# Mutating a nanobody against a DNA methyltransferase domain

Target sequence: MDSFFQRVFALVRQIPEGRVATYGQVARMIGEPRKARYVGFAVHQSPGVAGGVPCHRVVFKDGSLAPGFAFGGPEAQRTLLENEGVTFLPDGRVDMKACCWEA

Starting nanobody (VHH): QVQLVESGGGSVQAGGSLRLSCAASGSTSRIVIMGWFRQAPGKEREGVAALSTKTGRTYYADSVKGRFTVSLDNAKNTVYLQMNSLKPEDTALYYCAAMRKERDSLGRSSYTLYWGQGTQVTVSA

Predicted starting complex, target first:
């Protein structure tokens, strides 16, 4: 397993229920600020929500959701986030002002 | 700790209807999503329809939207898939899935995904 992937997974596990982080935020917090795209790869290849990595809590900067999210796409990601108390704007993006994680 | 039992599969002609049922038993109180996946021969398993047990929000694959309806009977812990206007392309093994939310000793959420054994749907031209 790539050590970069393991650092991504460890950080993603720290995102609290009810909060989200952006791919860029995760990249910065693990010391790799220019590798947001590679954070996306790591999240996609992660053990996933059912494998103990809360990848549903990682979103795009504007609050939009992952089109390739497992278990049913972006609607499943939204469902998991809503069940955790995350709120959404009328256009379907996460309310980042209310829900973005401030670590 | 969750068992899923599907029923209602079978063979129908194009244009027909089927209703699939999936009864959940065991530790069902923390199930947050129930839904349906399908896998046709030689293809990857794909999501078909699902709903949030808390909000009732439903979602559908584009290929089935307007033809399939997912619903939940909370009293019976049973999710249904009403499949109308069936096409040969809908032929697949249909799986029920449920995601259960758990809490660890630190109060963090974790999730377990449960699968049924699948029920065959065959649609002939």
């Amino acid at each position: 397993m790539d050590s970069f992937f393991q650092r991504v997974f460890a950080l993603v596990r720290q995102i609290p229920e009810g909060r989200v982080a952006t791919y860029g935020q995760v990249a910065r917090m693990i010391g790799e600020p220019r590798k947001a795209r590679y954070v996306g790869f790591a999240v996609h290849q992660s053990p996933g929500v059912a494998g103990g990595v809360p990848c549903h809590r990682v979103v795009f900067k504007d609050g939009s959701l992952a089109p390739g999210f497992a278990f049913g796409g972006p609607e499943a990601q939204r469902t998991l986030l809503e069940n955790e108390g995350v709120t959404f704007l009328p256009d379907g993006r996460v309310d980042m002002k209310a829900c973005c994680w401030e670590a | 700790q969750v068992q899923l039992v599907e029923s209602g599969g079978g063979s129908v002609q194009a244009g027909g209807s089927l209703r699939l049922s999936c009864a959940a038993s065991g530790s069902t109180s923390r199930i947050v999503i129930m839904g349906w996946f399908r896998q046709a021969p030689g293809k990857e398993r794909e999501g078909v329809a699902a709903l949030s047990t808390k909000t009732g929000r439903t979602y559908y694959a584009d290929s089935v939207k307007g033809r399939f309806t997912v619903s939940l009977d909370n009293a019976k812990n049973t999710v249904y898939l009403q499949m109308n206007s069936l096409k040969p392309e809908d032929t697949a093994l249909y799986y029920c899935a449920a995601m259960r939310k758990e809490r660890d000793s630190l109060g963090r959420s974790s999730y377990t995904l449960y699968w049924g054994q699948g029920t065959q749907v065959t649609v002939s031209a």

The target was a methylated-DNA-[protein]-cysteine S-methyltransferase DNA binding domain-containing protein from the Terrabacteria group, possibly just one domain of it. Every structure and effect on binding below was computed, not measured. Numbering is sequential along each chain, not an antibody scheme, and residues are the nanobody's unless marked as target.

The site ran from target loop residues Phe71 and Gly72 along an acidic helix, target Glu75 to Glu84, with target Glu17, Val49 and His56 nearby. Initially, CDR1 and CDR2 lay against the helix, framework Phe37 met target Phe71, and CDR3 reached from that ring to target Glu17.

## Trial 1: p.Arg30Ser and p.Tyr59Trp

This pair was predicted to boost binding and was kept. In CDR2, Trp59 retained tyrosine's contacts with target Gly72 and Glu75, reached target Ala76 and hydrogen-bonded to the backbone of target Phe71. Position 30 made no lasting contact either way, so the larger ring was the likelier contributor.

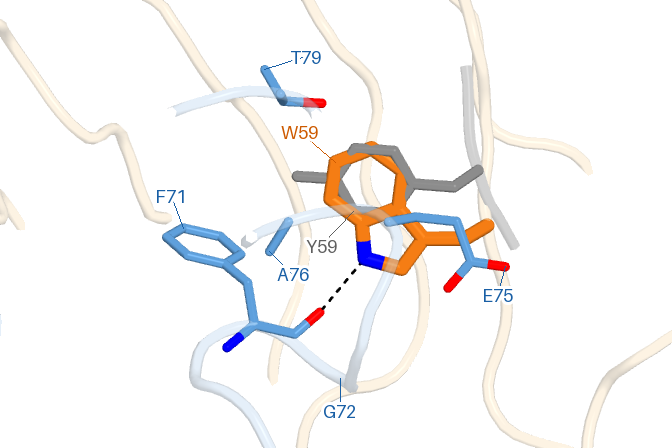
p.Tyr59Trp, old side chain gray and new orange, with target Phe71, Gly72, Glu75 and Ala76 in blue. Each close-up shows one of several predicted models, with close polar atoms joined by dashes; the discussion ignores those that don't recur across predictions.

## Trial 2: p.Lys101Ser and p.Ser109Leu

Predicted binding was stronger, and both CDR3 mutations entered the parent sequence. Position 101 gave up a salt bridge to target Glu17 and a hydrogen bond to target Asn83. Leu109 replaced serine's hydrogen bonding to target Glu17 with packing against target Glu17 and Glu84, perhaps exploiting their nonpolar stems.

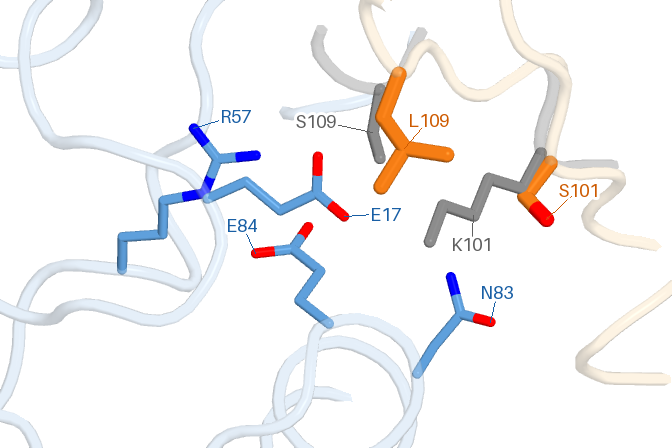
p.Ser109Leu and p.Lys101Ser with target Glu17, Arg57, Asn83 and Glu84.

## Trial 3: p.Ala97Trp and p.Arg103Tyr

These mutations were predicted to be harmless but no improvement, and were not kept. Trp97 extended alanine's contact with target Phe71 to target Gly72, while Tyr103 forfeited the salt bridge to target Glu17 and Ile33 left target Phe71 and Leu80. Gains and losses may have cancelled.

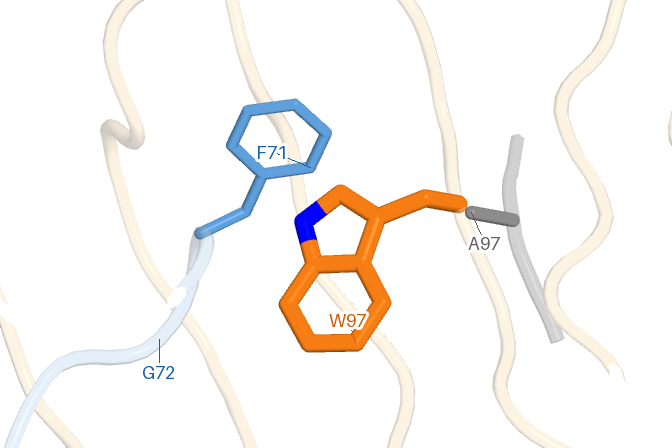
p.Ala97Trp with target Phe71 and Gly72.

## Trial 4: p.Trp59Tyr and p.Met99Trp

The calculation strongly disfavored this pair. Tyr59 lost target Ala76 and the hydrogen bond to the target backbone. In CDR3, Trp99 added target Val49 and Leu80 to methionine's contact with target Phe71, but touching more surface did not rescue the design.

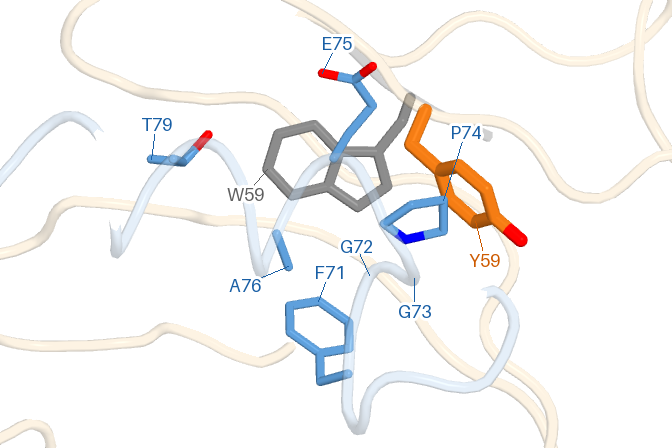
p.Trp59Tyr with target Phe71 through Ala76.

## Trial 5: p.Tyr111Ile and p.Leu113Asp

Predicted binding was much weaker, and the nanobody could not be placed reliably. Tyr111 had rested against target Val49 and Leu80 while hydrogen-bonding to target Asn83 and Glu84, and Leu113 had met target Phe71. Losing the hydroxyl or putting charge beside a nonpolar ring could each be costly.

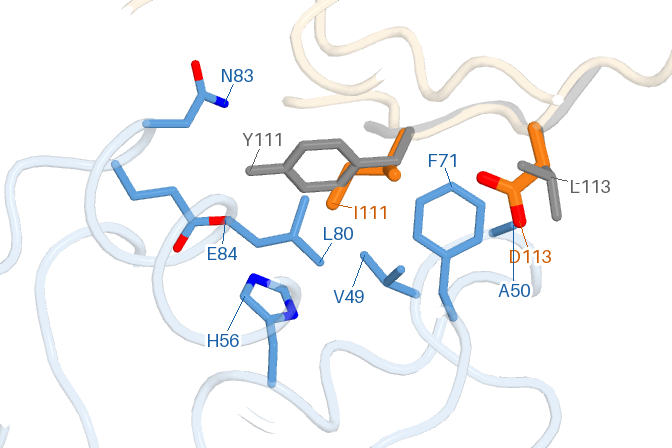
p.Tyr111Ile and p.Leu113Asp laid onto the parent's pose, with target Val49, Phe71, Leu80, Asn83 and Glu84.

## Trial 6: p.Trp59Tyr and p.Met99Tyr

This combination was predicted to diminish binding. Tyr59 again lost target Ala76 and the backbone hydrogen bond, while Tyr99 touched target Val49 and Phe71. Only position 99 differed from trial 4, so tyrosine was better tolerated there than tryptophan in this background.

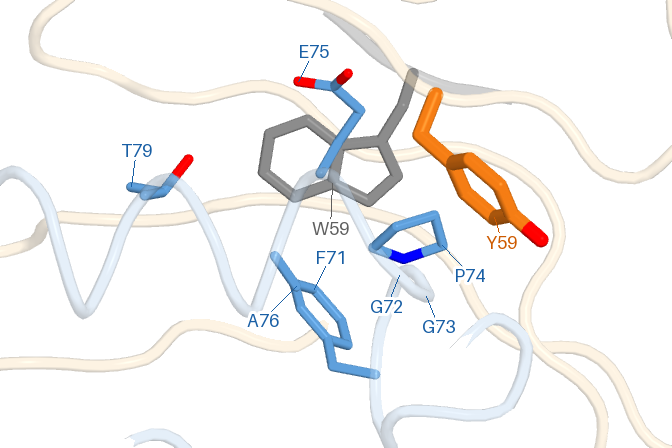
p.Trp59Tyr with target Phe71, Gly72, Glu75 and Ala76.

## Trial 7: p.Ile33Leu and p.Arg103Lys

These mutations were predicted to be harmful. In CDR1, Leu33 kept target Phe71, Ala76 and Thr79 but lost target Leu80, and Lys103 did not sustain the salt bridge to target Glu17. Preserving hydrophobicity and charge did not preserve the contacts, probably because branching and reach changed.

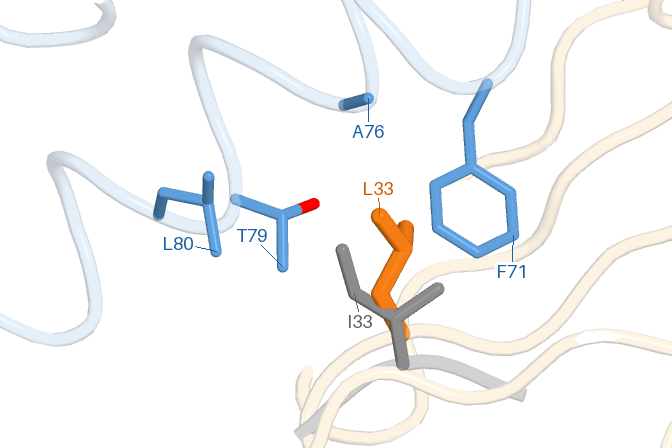
p.Ile33Leu with target Phe71, Ala76, Thr79 and Leu80.

## Trial 8: p.Ser101Phe, p.Ser110Thr and p.Leu113Trp

The calculation favored this set, and all three joined the parent sequence. Phe101 lay against target Asn83, which serine had only grazed. Position 110 stayed off the interface, and Trp113 left target Phe71 to brush target Ala50.

Elsewhere, Val32 gained target Asn83 and the nanobody's Ala50 gained target Phe71, while Ile33 kept only target Thr79. Covering target Asn83 plausibly helped, but no mutation was isolated.

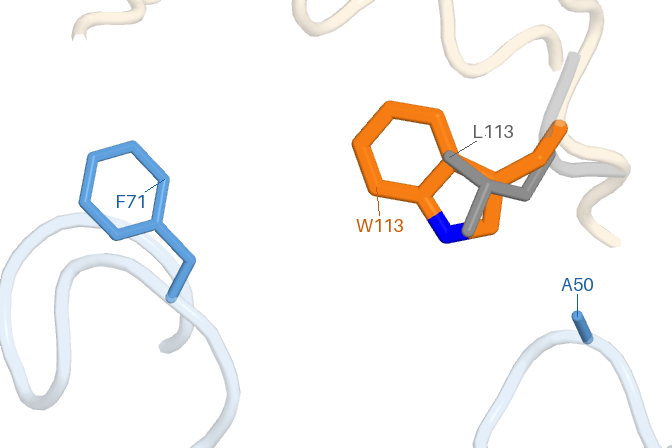
p.Leu113Trp with target Ala50 and Phe71.

## Trial 9: p.Arg57Lys, p.Trp59Tyr and p.Leu109Ser

Predicted binding fell sharply, leaving no dependable model of the complex. The nanobody's Arg57 had bridged target Glu75 and Glu82, which lysine may span less easily. The other mutations reversed changes kept in trials 1 and 2, so the loss could have been shared.

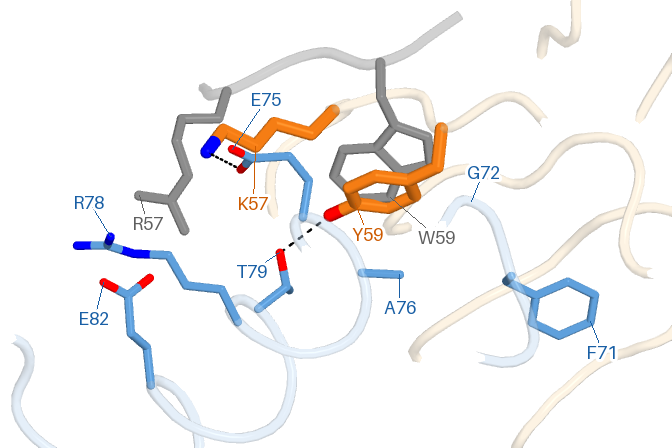
p.Trp59Tyr and p.Arg57Lys with target Phe71, Glu75, Arg78 and Glu82.

## Trial 10: p.Ser52Gln and p.Arg103Lys

This pair was predicted to be very harmful, and its placement was uncertain. In CDR2, Ser52 had sat against target Thr79, where glutamine may not fit. Lysine at 103 had already failed to hold target Glu17 in trial 7.

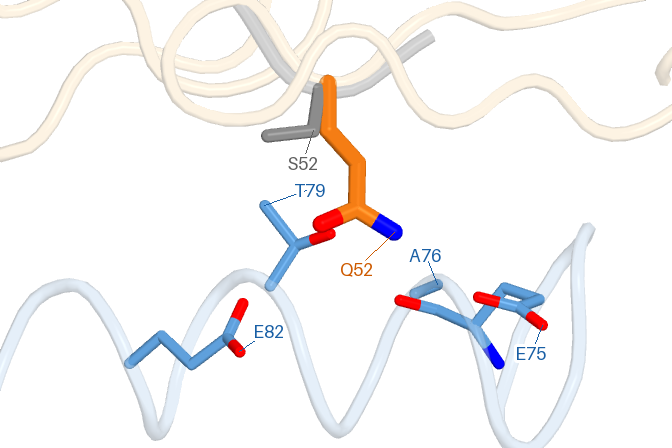
p.Ser52Gln laid onto the parent's pose, with target Glu75, Ala76, Thr79 and Glu82.

## Trial 11: p.Arg57Asp and p.Tyr111Val

These mutations were predicted to diminish binding greatly. The nanobody shifted, and Asp57 held no stable contact, possibly repelled by the target glutamates that arginine had paired with. Val111 touched target His56 in place of tyrosine's packing and hydrogen-bond partners.

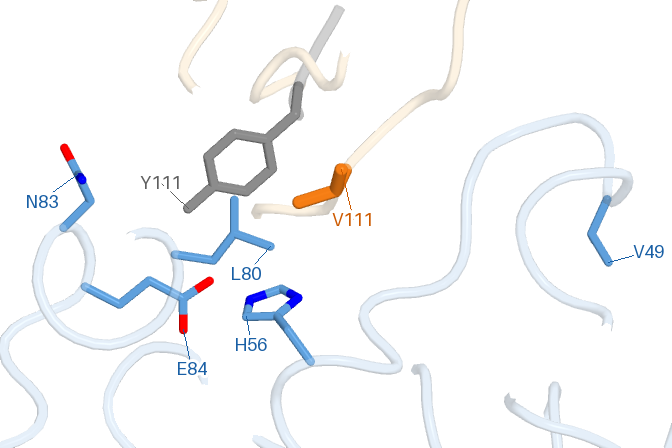
p.Tyr111Val with target Val49, His56, Leu80, Asn83 and Glu84.

## Trial 12: p.Phe101Trp and p.Tyr111Gln

The calculation heavily disfavored this pair and found no convincing arrangement. Glutamine can hydrogen-bond but lacks the ring that had covered target Val49 and Leu80. Tryptophan may also have been too bulky for Phe101's place against target Asn83.

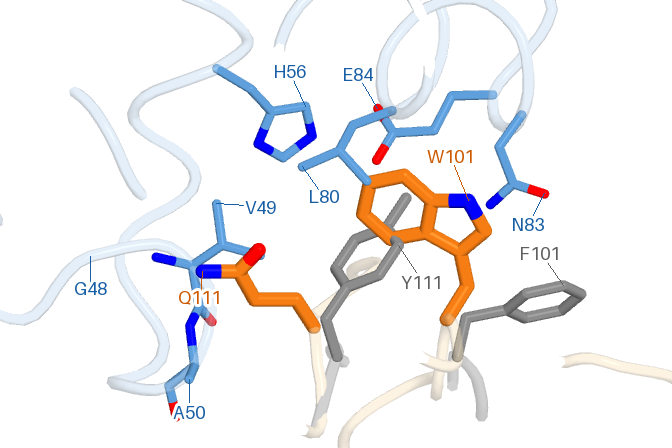
p.Tyr111Gln and p.Phe101Trp laid onto the parent's pose, with target Val49, Leu80, Asn83 and Glu84.

## Trial 13: p.Ile33Leu, p.Arg103Lys and p.Leu109Ile

Predicted binding was far weaker, and the nanobody moved. Leu33 added target Ala76, but Lys103 lost target Glu17, Ile109 lost target Glu84, and Trp59 parted from target Phe71. The drop exceeded trial 7's, though the changed parent sequence prevents blaming Ile109 alone.

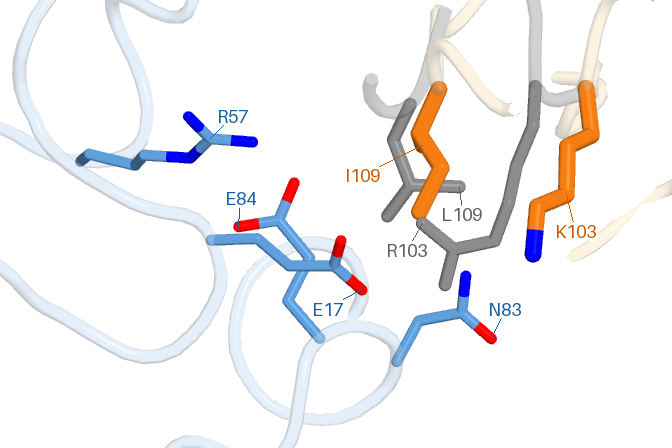
p.Leu109Ile and p.Arg103Lys with target Glu17, Arg57, Asn83 and Glu84.

## Trial 14: p.Arg57Lys, p.Arg103Lys and p.Tyr111Arg

This set was predicted to be severely harmful, with no trustworthy geometry. It replaced the arginines paired with target Glu17, Glu75 and Glu82, along with the ring on target Val49 and Leu80. Extra positive charge was apparently no substitute, even on this acidic surface.

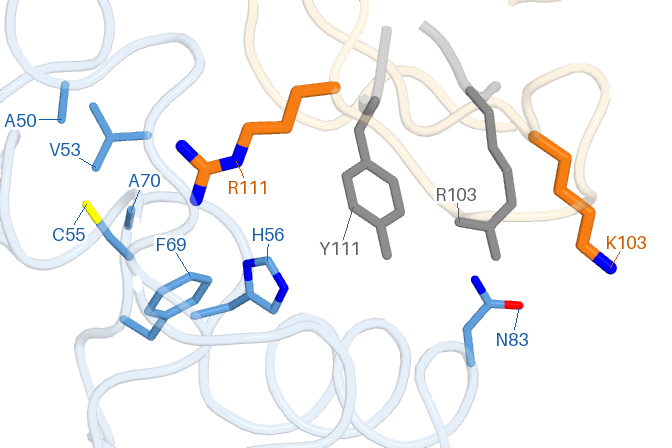
p.Tyr111Arg and p.Arg103Lys with target Ala50, His56, Phe69 and Asn83.

## Trial 15: p.Ile33Val and p.Met99Phe

Predicted binding weakened greatly, and the complex was poorly defined. Ile33 had contacted target Thr79, while Met99 had only skimmed target Leu80. Such modest contacts do not explain so large a loss.

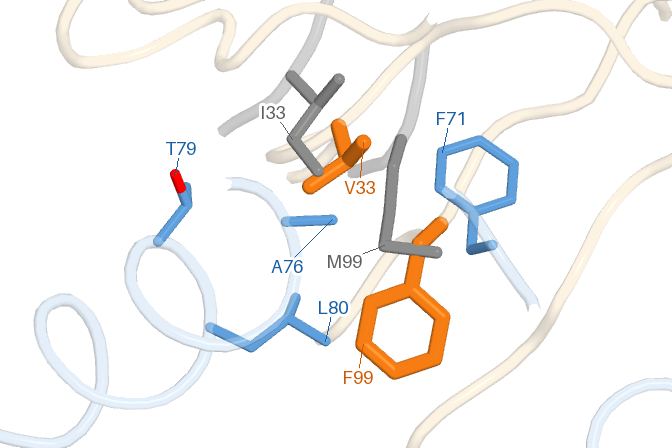
p.Ile33Val and p.Met99Phe with target Phe71, Ala76, Thr79 and Leu80.

## Trial 16: p.Ser52Gly and p.Arg57Tyr

These mutations were strongly disfavored by the calculation. Gly52 lost target Thr79, and Tyr57 traded arginine's salt bridges for packing against target Glu75 and Ala76. Trp59 also lost its hydrogen bond and target Ala76, suggesting that these CDR2 residues work together.

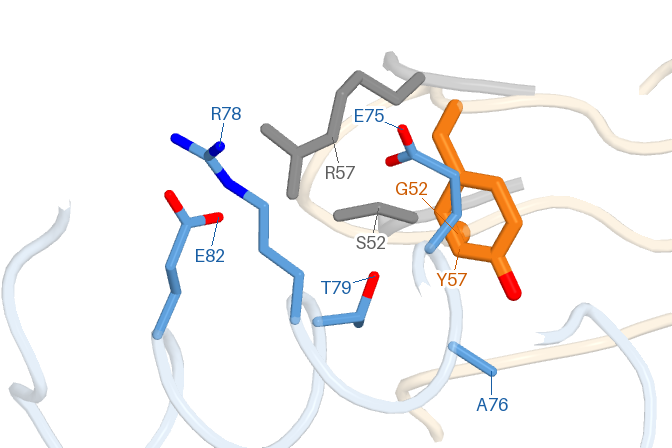
p.Arg57Tyr and p.Ser52Gly with target Glu75, Ala76, Thr79 and Glu82.

## Trial 17: p.Arg103His, p.Leu109Asn and p.Tyr111Thr

This set was predicted to diminish binding sharply, and no reliable placement emerged. Histidine is shorter than arginine and mostly neutral, asparagine is polar, and threonine has no ring. Together they probably loosened CDR3's hold around target Glu17, Leu80 and Glu84.

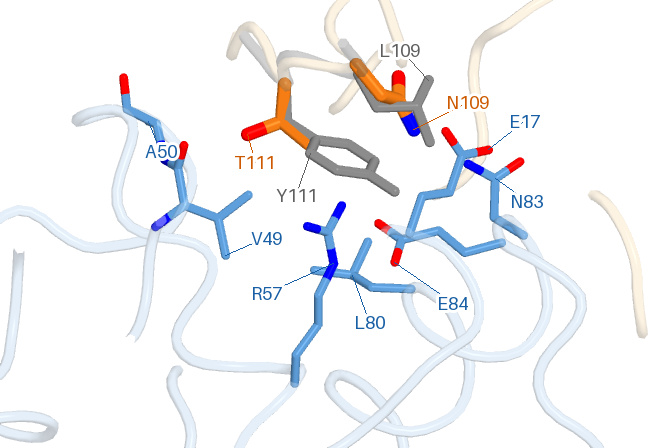
p.Tyr111Thr and p.Leu109Asn laid onto the parent's pose, with target Glu17, Val49, Leu80 and Glu84.

## The final design

The best design came from trial 8, with far stronger predicted binding than the start. Its net mutations were p.Arg30Ser, p.Tyr59Trp, p.Lys101Phe, p.Ser109Leu, p.Ser110Thr and p.Leu113Trp.

Final sequence: QVQLVESGGGSVQAGGSLRLSCAASGSTSSIVIMGWFRQAPGKEREGVAALSTKTGRTWYADSVKGRFTVSLDNAKNTVYLQMNSLKPEDTALYYCAAMRFERDSLGRLTYTWYWGQGTQVTVSA

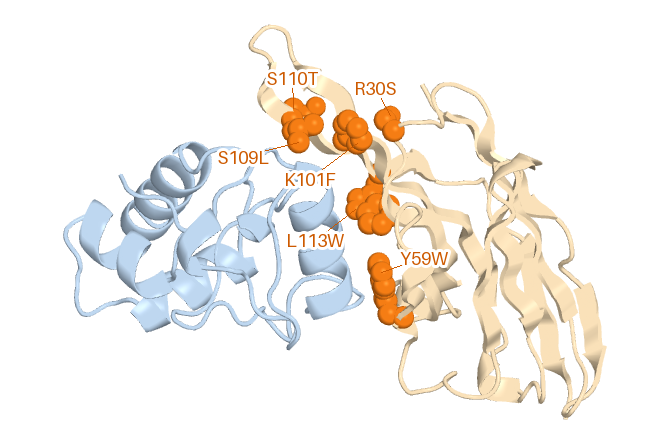
The final complex, target pale blue and nanobody pale orange, with side chains that differ from the start as orange spheres.

## What this target wants from a binder

Mutations always came in groups, so single-position preferences are inferences. In CDR2, the predictions favored tryptophan at 59 against target Phe71 to Ala76, arginine at 57 between target Glu75 and Glu82, and a small serine at 52 beside target Thr79. Phe37 and the nanobody's Ala50 supplied nonpolar contact with target Phe71.

In CDR3, they favored phenylalanine at 101 on target Asn83, leucine at 109 across target Glu17 and Glu84, and tyrosine at 111 for both packing and hydrogen bonding. Every variant lacking Tyr111 fared much worse. Arginine at 103 suited target Glu17, although trial 3 suggested its salt bridge was not indispensable.

The predictions argued against combinations that put lysine at 57 or 103, aspartate at 57, an aromatic ring at 99, or leucine or valine in place of Ile33. Side-chain shape and reach appeared to matter here even when charge or hydrophobicity was conserved.